Client: My target is a viral A-type inclusion protein from Cytophagales, possibly just one domain: MRNAQAIAFSLLLLAGCQSGGNNAEKLEMEVMKVHDEVMPRMDELMDLKSQISTRISRLDSLAAASPSASSLDSLKQDGIATNQALAEADSLMMTWMNQYNPDTLKVLDEAGAVSYLSREKEKIGRVKEKFSSSIERAKKYLQSNP

My starting antibody Fv is: VH: EVQLVESGGGLVKPGGSLKLSCTASGFSFSSYSMSWVRQTPEKRLEWVAFIYRSGSTTYYPDTVKGRFTISRDNAENTLYLQMSSLKSEDTAIYYCARQHFFVFDYWGLGTTLTVSS VL: DIQMTQSPSSLSASLGGRVTITCKASQDVYRFLAWYQHKPGKGPRLLIHYASRLQPGIPSRFSGSGSGRDYSFSISNLEPEDVATYYCLQLYSGASFGAGTKLELK

Here is the predicted structure of the unmutated complex.
């Protein structure tokens, strides 16, 4: 449902609109492409987090009403761990955006800029993996624990 | 300290032209995309132009497309808005704004354009 | 174009009180919504981004919430410096601002 074209205004990365450039410029476009692919999933991630939080509150209420229901603790702990995974994904993206420093590129030569951007590509790639895995885990949890 | 200072506003007759400037300091200007946003006399805020950090790509809403041209000189830390075929509805305070991902995080103080007969 | 309907257009409240301002988008903006404070003679100041995330240096008495089309902004423990006009902005598709809410103290 997310529209990557609708976000392009804010994060302008139109590969066909930029002329060829040096290796650092091309690598920065690749970094930003990964960011643009992941960022639309943030809305889904936040919705899942809210749904799991509601489920945990419901389990707390059930446990208070039925003190002998020890199996509810396992479901609650899985929900908490799932929300921690979602929160980590959110934190990784926000930290990456706060720490990605355009001023760093300005003071580096091309080799230094390529090195910096290669590390940033690895970081945003890990953010992408964490988004995918945490969202998938959350969907499985909600399907299994309606 | 991030600072953005607009200048070049004034009184212009309909059909006229005017060029606004915005001088940036306290940050690496060439690393940020920039926009112009205007506040109408009715206190509405309207986005009017966007330019990518390199200057390679620009966007405009339909209301000003073909009449306004945004440009930048990264060596002089200066953003420009060339306006032509001005209309009374272009009367506004014009702000330059720094874009960081999906927000305008720093704005200037504005410069006033009045388009009047 | 995405239309942003902001309400109310003006507010009057007491020191130490709490106010809430809402914005409704004409379509889903997926939390790509920001809140700004604007005082005469100054440029707008970013308070909240991504619907609920406080900018560094902004007091925690400012808050935002919402998803989909419906977004809210609140100020608690009102102080004299909060007298301003407040705007929402969507940056999901183009850029569209709400009409603004003028906050005054009683």
């Amino acid at each position: 449902m997310r529209n990557a074209q609708a976000i392009a205004f804010s994060l302008l990365l139109l590969a066909g609109c930029q002329s060829g450039g040096n290796n650092a410029e091309k690598l920065e476009m690749e970094v930003m492409k990964v960011h643009d692919e992941v960022m639309p999933r943030m809305d889904e991630l936040m919705d899942l987090k809210s749904q799991i939080s509601t489920r945990i509150s419901r389990l707390d209420s059930l446990a208070a009403a039925s003190p002998s229901a020890s199996s509810l603790d396992s479901l609650k702990q899985d929900g908490i761990a799932t929300n921690q995974a979602l929160a980590e994904a959110d934190s990784l993206m926000m930290t990456w955006m706060n720490q990605y420093n355009p001023d760093t590129l300005k003071v580096l030569d091309e080799a230094g800029a390529v090195s910096y951007l290669s590390r940033e590509k690895e970081k945003i790639g890990r953010v992408k993996e964490k988004f995918s895995s945490s969202i998938e885990r959350a969907k499985k949890y909600l399907q299994s624990n309606p | 300290e991030v600072q953005l200072v607009e200048s070049g506003g004034g009184l212009v007759k309909p059909g006229g032209s005017l060029k606004l400037s915005c001088t940036a300091s306290g940050f690496s200007f060439s690393s940020y995309s920039m926009s112009w946003v205007r506040q109408t006399p009715e206190k509405r805020l309207e986005w009017v132009a966007f330019i990518y950090r390199s200057g390679s790509t620009t966007y405009y809403p339909d209301t000003v497309k073909g009449r306004f041209t945004i440009s930048r000189d990264n060596a002089e830390n200066t953003l420009y808005l060339q306006m032509s075929s001005l209309k009374s509805e272009d009367t506004a305070i014009y702000y330059c704004a720094r874009q960081h991902f999906f927000v305008f995080d720093y704005w200037g103080l504005g410069t006033t354009l009045t388009v009047s007969s | 174009d995405i239309q942003m309907t902001q309400s109310p257009s003006s507010l009057s409240a007491s020191l130490g009180g709490r106010v809430t301002i809402t914005c409704k988008a004409s379509q889903d903006v997926y939390r790509f919504l920001a809140w700004y404070q604007h005082k005469p003679g100054k440029g707008p100041r970013l308070l909240i981004h991504y619907a609920s995330r406080l900018q560094p240096g902004i007091p925690s008495r400012f808050s935002g919430s919402g998803s989909g089309r419906d977004y809210s902004f609140s100020i608690s423990n009102l102080e004299p410096e909060d007298v301003a006009t407040y705007y929402c902005l969507q940056l999901y598709s183009g850029a569209s601002f709400g009409a603004g809410t003028k906050l005054e103290l009683k």

Where is the site?

Consultant: It spans methionine-rich helices bearing acidic residues, plus a hydrophobic stretch near the N-terminus. Nothing here is measured; all structures and binding effects are predictions. H: and L: mark the antibody's heavy and light chains, each numbered sequentially; target residues have no prefix.

Client: The first candidate, H:F101L/L:Y30F, would impair recognition. True?

Consultant: True, predicted recognition is impaired. H:F101, in CDR-H3, rests against L11, H35, W96 and M97, while L:Y30 touches D43. The mutant cannot be placed reliably. Leucine may underfill that hydrophobic patch, but either mutation could be responsible.

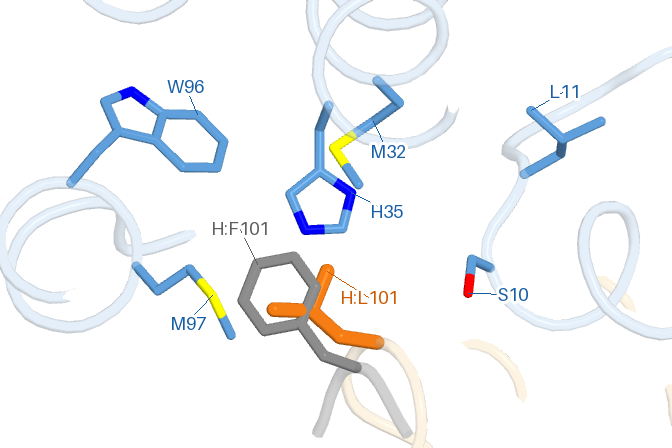
H:F101L near H35, W96 and M97, with the old side chain gray, the new orange and target residues blue. Each close-up shows one of several predicted models, with close polar atoms joined by dashes; only those that persist from model to model count as bonds in the text.

Client: How would you characterise the impact of H:F27W/H:R53K on the bound state?

Consultant: The modelled bound state is stabilised, making this the current lead. In CDR-H1, tryptophan grazes D103 and K106, where phenylalanine had no steady contact. In CDR-H2, lysine keeps arginine's salt bridge to E28. Such small differences hardly explain the gain.

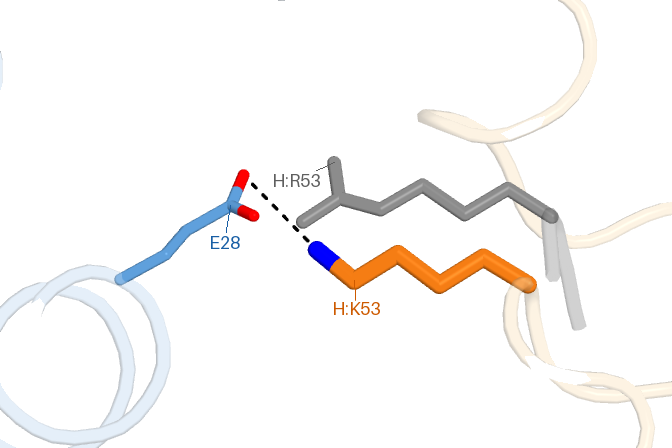
H:R53K beside E28.

Client: Does H:S28M/H:Y59K give better affinity than the current lead?

Consultant: No, predicted affinity is about equal, so neither is kept. H:M28 retains serine's backbone hydrogen bond to D103 and additionally reaches L105. Position H:59 trades L13 for L12, exchanging one leucine contact for another.

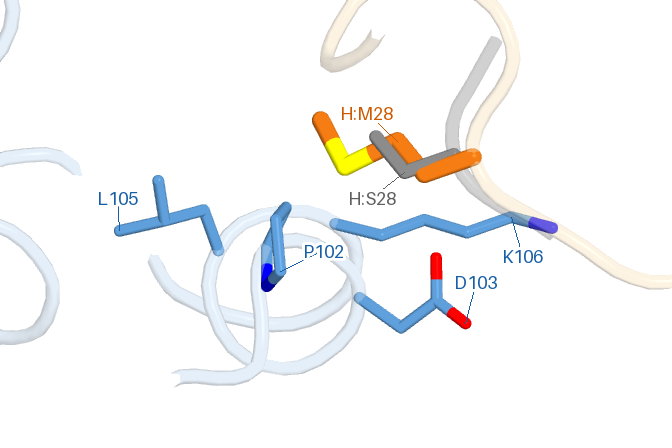
H:S28M with D103, L105 and K106.

Client: Is binding lower or higher after H:Y32E/L:Y92F?

Consultant: Far lower, in the prediction. H:Y32 leans on P102 and L:Y92 on A6; afterwards, no dependable arrangement emerges. Glutamate may suit neither the proline nor acidic D103 next door, though the lost light-chain hydroxyl could also matter.

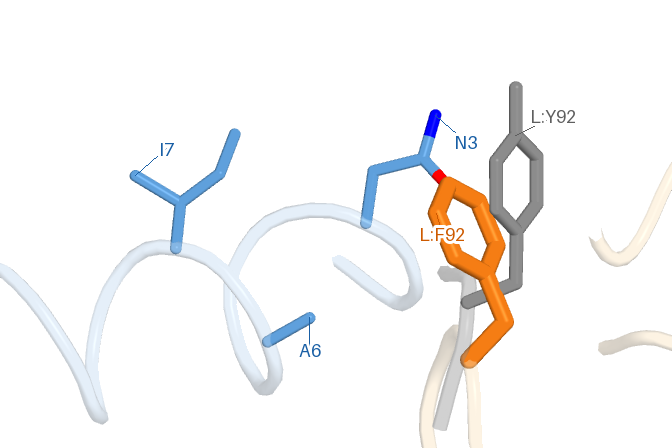
L:Y92F near N3, A6 and I7.

Client: Is H:S31A/H:F102Y expected to increase affinity?

Consultant: Yes, an increase is expected, and this becomes the current lead. H:A31 touches P102 as serine did. H:Y102 keeps the ring against H35, M39 and M97, exchanging S10 for I7. Tyrosine plausibly suits a hydrophobic patch with a polar rim, but the credit cannot be divided.

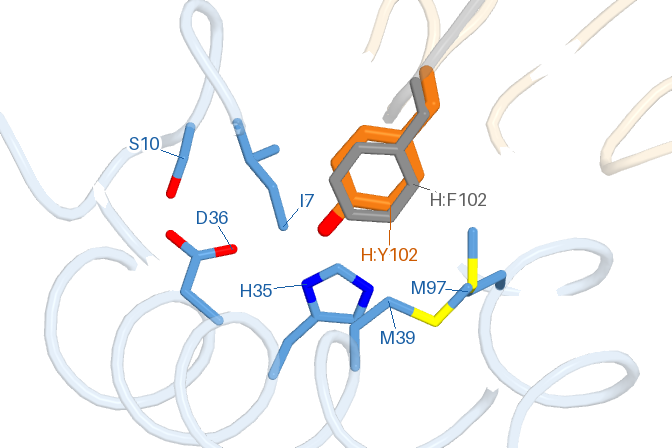
H:F102Y among I7, H35, M39 and M97.

Client: H:A31S/L:R53Y would impair recognition. True?

Consultant: True by the predictions, so we drop it. The restored serine only brushes P102. In CDR-L2, tyrosine keeps arginine's contact with M94 but forfeits the D90 salt bridge, and L:R31 loses its bridges to D43 and D47. Weaker charge pairing is a likely cause.

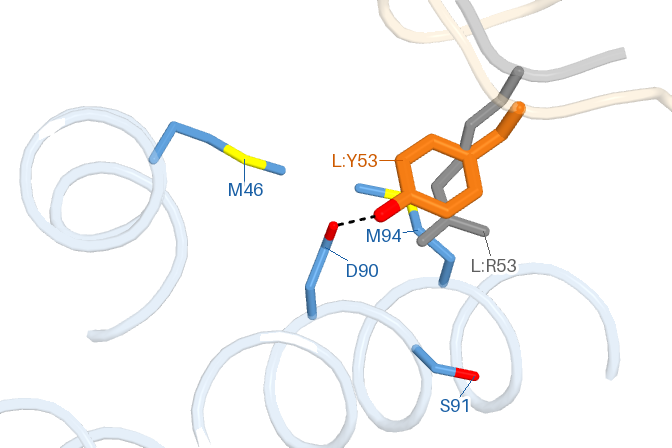
L:R53Y beside D90 and M94.

Client: How does H:F101K/L:Y92F affect the bound state?

Consultant: It is predicted to be greatly destabilised, with no trustworthy placement. H:F101 lies among M32, H35, W96 and M97, where burying lysine's charge is probably costly. L:Y92 touches A6 and I7 and makes backbone hydrogen bonds that phenylalanine could in principle keep. Still, both candidates carrying L:Y92F fare badly, so it remains suspect.

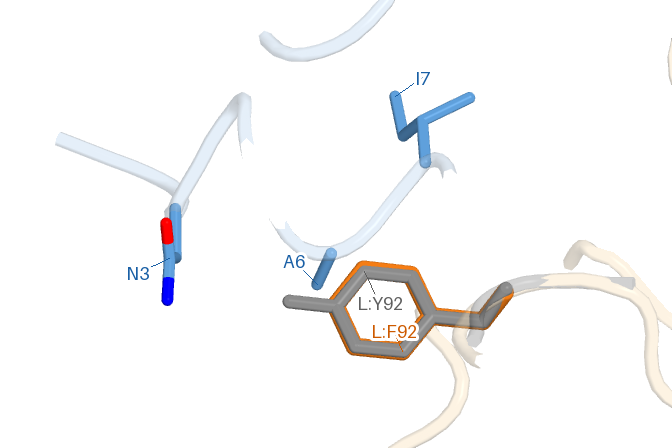
L:Y92F laid onto the earlier design's pose, near A6 and I7.

Client: Does H:Y32S/H:Y102L beat the current lead's affinity?

Consultant: No, computed affinity is much poorer. This removes the rings facing P102 and the I7, H35, M39 and M97 cluster, and the binding geometry becomes uncertain. Smaller side chains presumably leave those surfaces poorly covered.

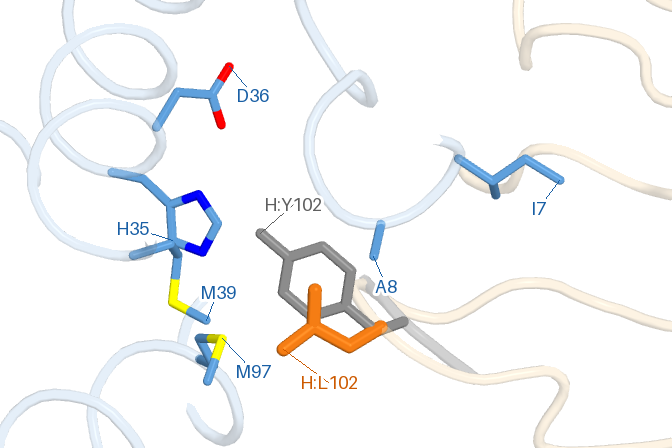
H:Y102L near H35, M39 and M97.

Client: Is binding lower or higher after H:Y59I/H:Y102H?

Consultant: Predicted binding is much lower. H:Y59 meets F9 in the current lead, but the mutant has no credible placement to compare. Histidine keeps a ring at H:102, though perhaps one too small and polar for the methionines; the isoleucine may contribute too.

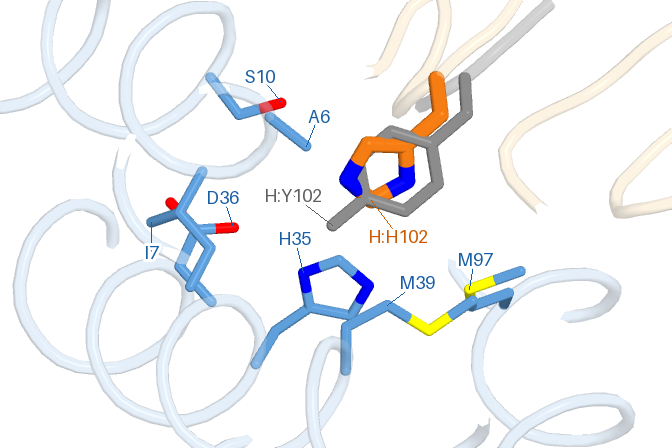
H:Y102H near H35, M39 and M97.

Client: Is L:F32V/L:R53T expected to increase affinity?

Consultant: No; a decrease is expected. Valine loses phenylalanine's hold on I7 and M39. Threonine gives up the D90 salt bridge and just skims M94 and N98, while L:R31 lets go of D43. New hydrogen bonds, from H:Y32 to D103 and L:H49 to N98, apparently cannot compensate.

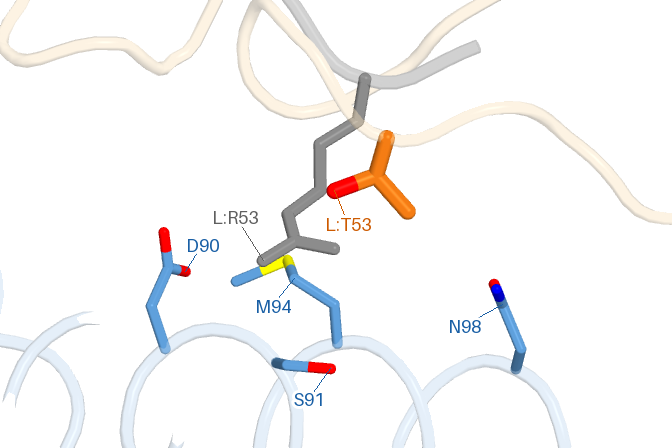
L:R53T with D90, M94 and N98.

Client: H:W27R/H:Y102T would impair recognition. True?

Consultant: True, and severely in the model. Position H:27 stays marginal, grazing K106 instead of D103. Threonine retains only a faint touch on M39 from tyrosine's cluster, and L:Y50 loses M39 as well. The missing ring seems the likelier cause.

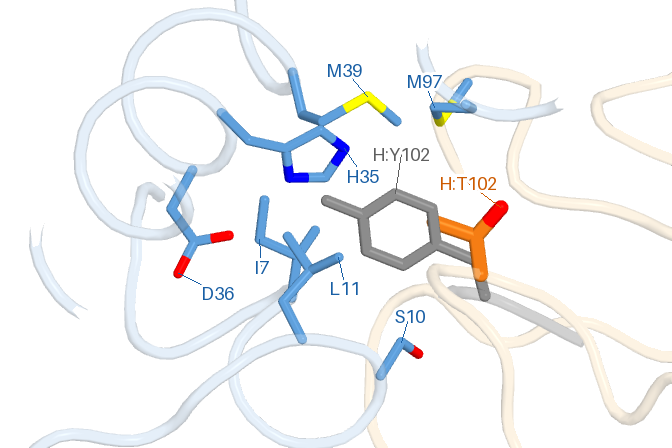
H:Y102T near H35, M39 and M97.

Client: What is the impact of H:S56T/H:Y102I on the bound state?

Consultant: The computed bound state is destabilised. Position H:56 makes no steady contact either way, which points to H:102. Isoleucine scarcely reaches M39 and loses I7, H35 and M97, suggesting hydrophobicity cannot replace a broad ring.

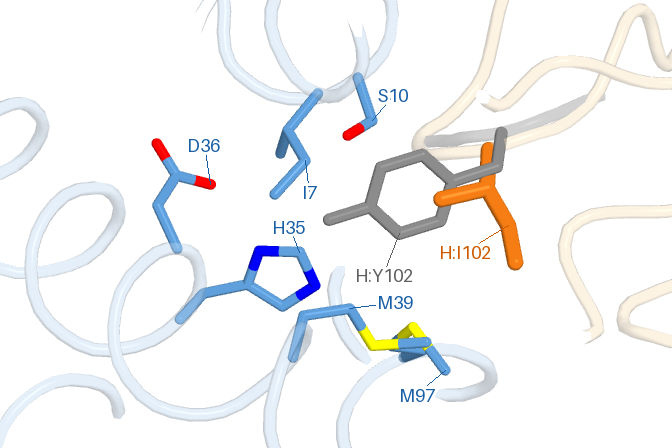
H:Y102I near I7, H35, M39 and M97.

Client: Does H:S33H/L:Y30Q improve on the current lead's affinity?

Consultant: Yes, predicted affinity is better, and both carry forward. Histidine lightly meets L14, where serine had no steady partner. Glutamine stays against D43 but drops tyrosine's contact with R2. Elsewhere, H:Y32 gains a hydrogen bond to D103 and H:Y102 loses I7. The contacts single out neither mutation.

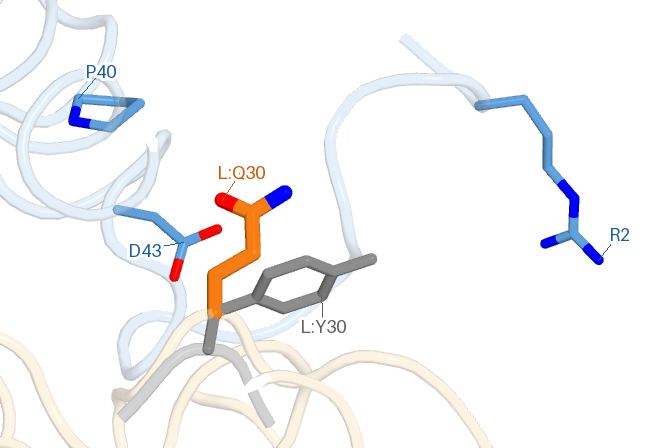
L:Y30Q with R2, P40 and D43.

Client: Is binding lower or higher after H:A31M/L:H49F?

Consultant: Higher, as modelled, so both are kept. Methionine retains P102 and swaps K106 for L105, a fitting hydrophobic partner. Framework position L:49 only grazes M94, before and after. The binder also shifts: H:F101 gains L14, L:L91 moves from F9 to L11, and H:W47 and H:F50 release F9. The benefit may lie in that rearrangement.

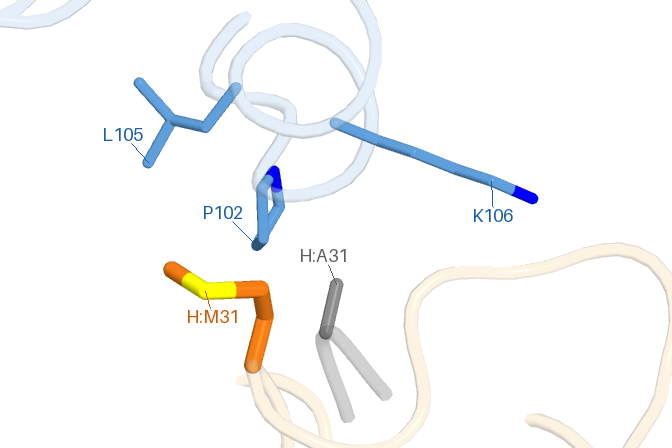
H:A31M with P102, L105 and K106.

Client: Which design is best overall?

Consultant: That last one, predicted to bind far better than the start, with moderate confidence in its interface. It carries H:F27W/H:S31M/H:S33H/H:R53K/H:F102Y/L:Y30Q/L:H49F: VH: EVQLVESGGGLVKPGGSLKLSCTASGWSFSMYHMSWVRQTPEKRLEWVAFIYKSGSTTYYPDTVKGRFTISRDNAENTLYLQMSSLKSEDTAIYYCARQHFYVFDYWGLGTTLTVSS VL: DIQMTQSPSSLSASLGGRVTITCKASQDVQRFLAWYQHKPGKGPRLLIFYASRLQPGIPSRFSGSGSGRDYSFSISNLEPEDVATYYCLQLYSGASFGAGTKLELK

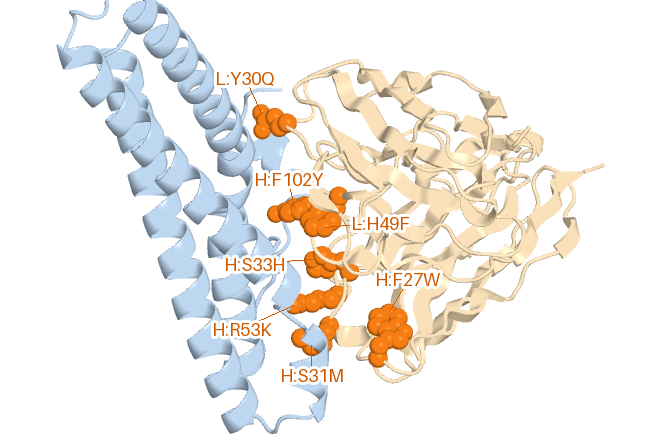
The final complex, target pale blue and binder pale orange, with side chains that differ from the start as orange spheres.

Client: So what does this target want?

Consultant: The predictions favor large aromatics in CDR-H3: H:F101 against W96, M97 and Y100, and H:Y102 against M39 and M97, now hydrogen-bonded to H35. L:F32 and L:Y50 also cover M39. Positive charges meet the surrounding acids: L:R31 with D43 and D47, L:R53 with D90, and H:K53 with E28. H:M31 and H:Y32 give P102 nonpolar company. Contacts with the N-terminal stretch keep shifting and are less dependable guides.

Avoid smaller or charged replacements for the CDR-H3 rings, shrinking H:Y32 or L:F32, making H:32 acidic, or neutralising L:R53, and be wary of L:Y92F. Every candidate pairs its mutations, so these individual preferences remain inferences.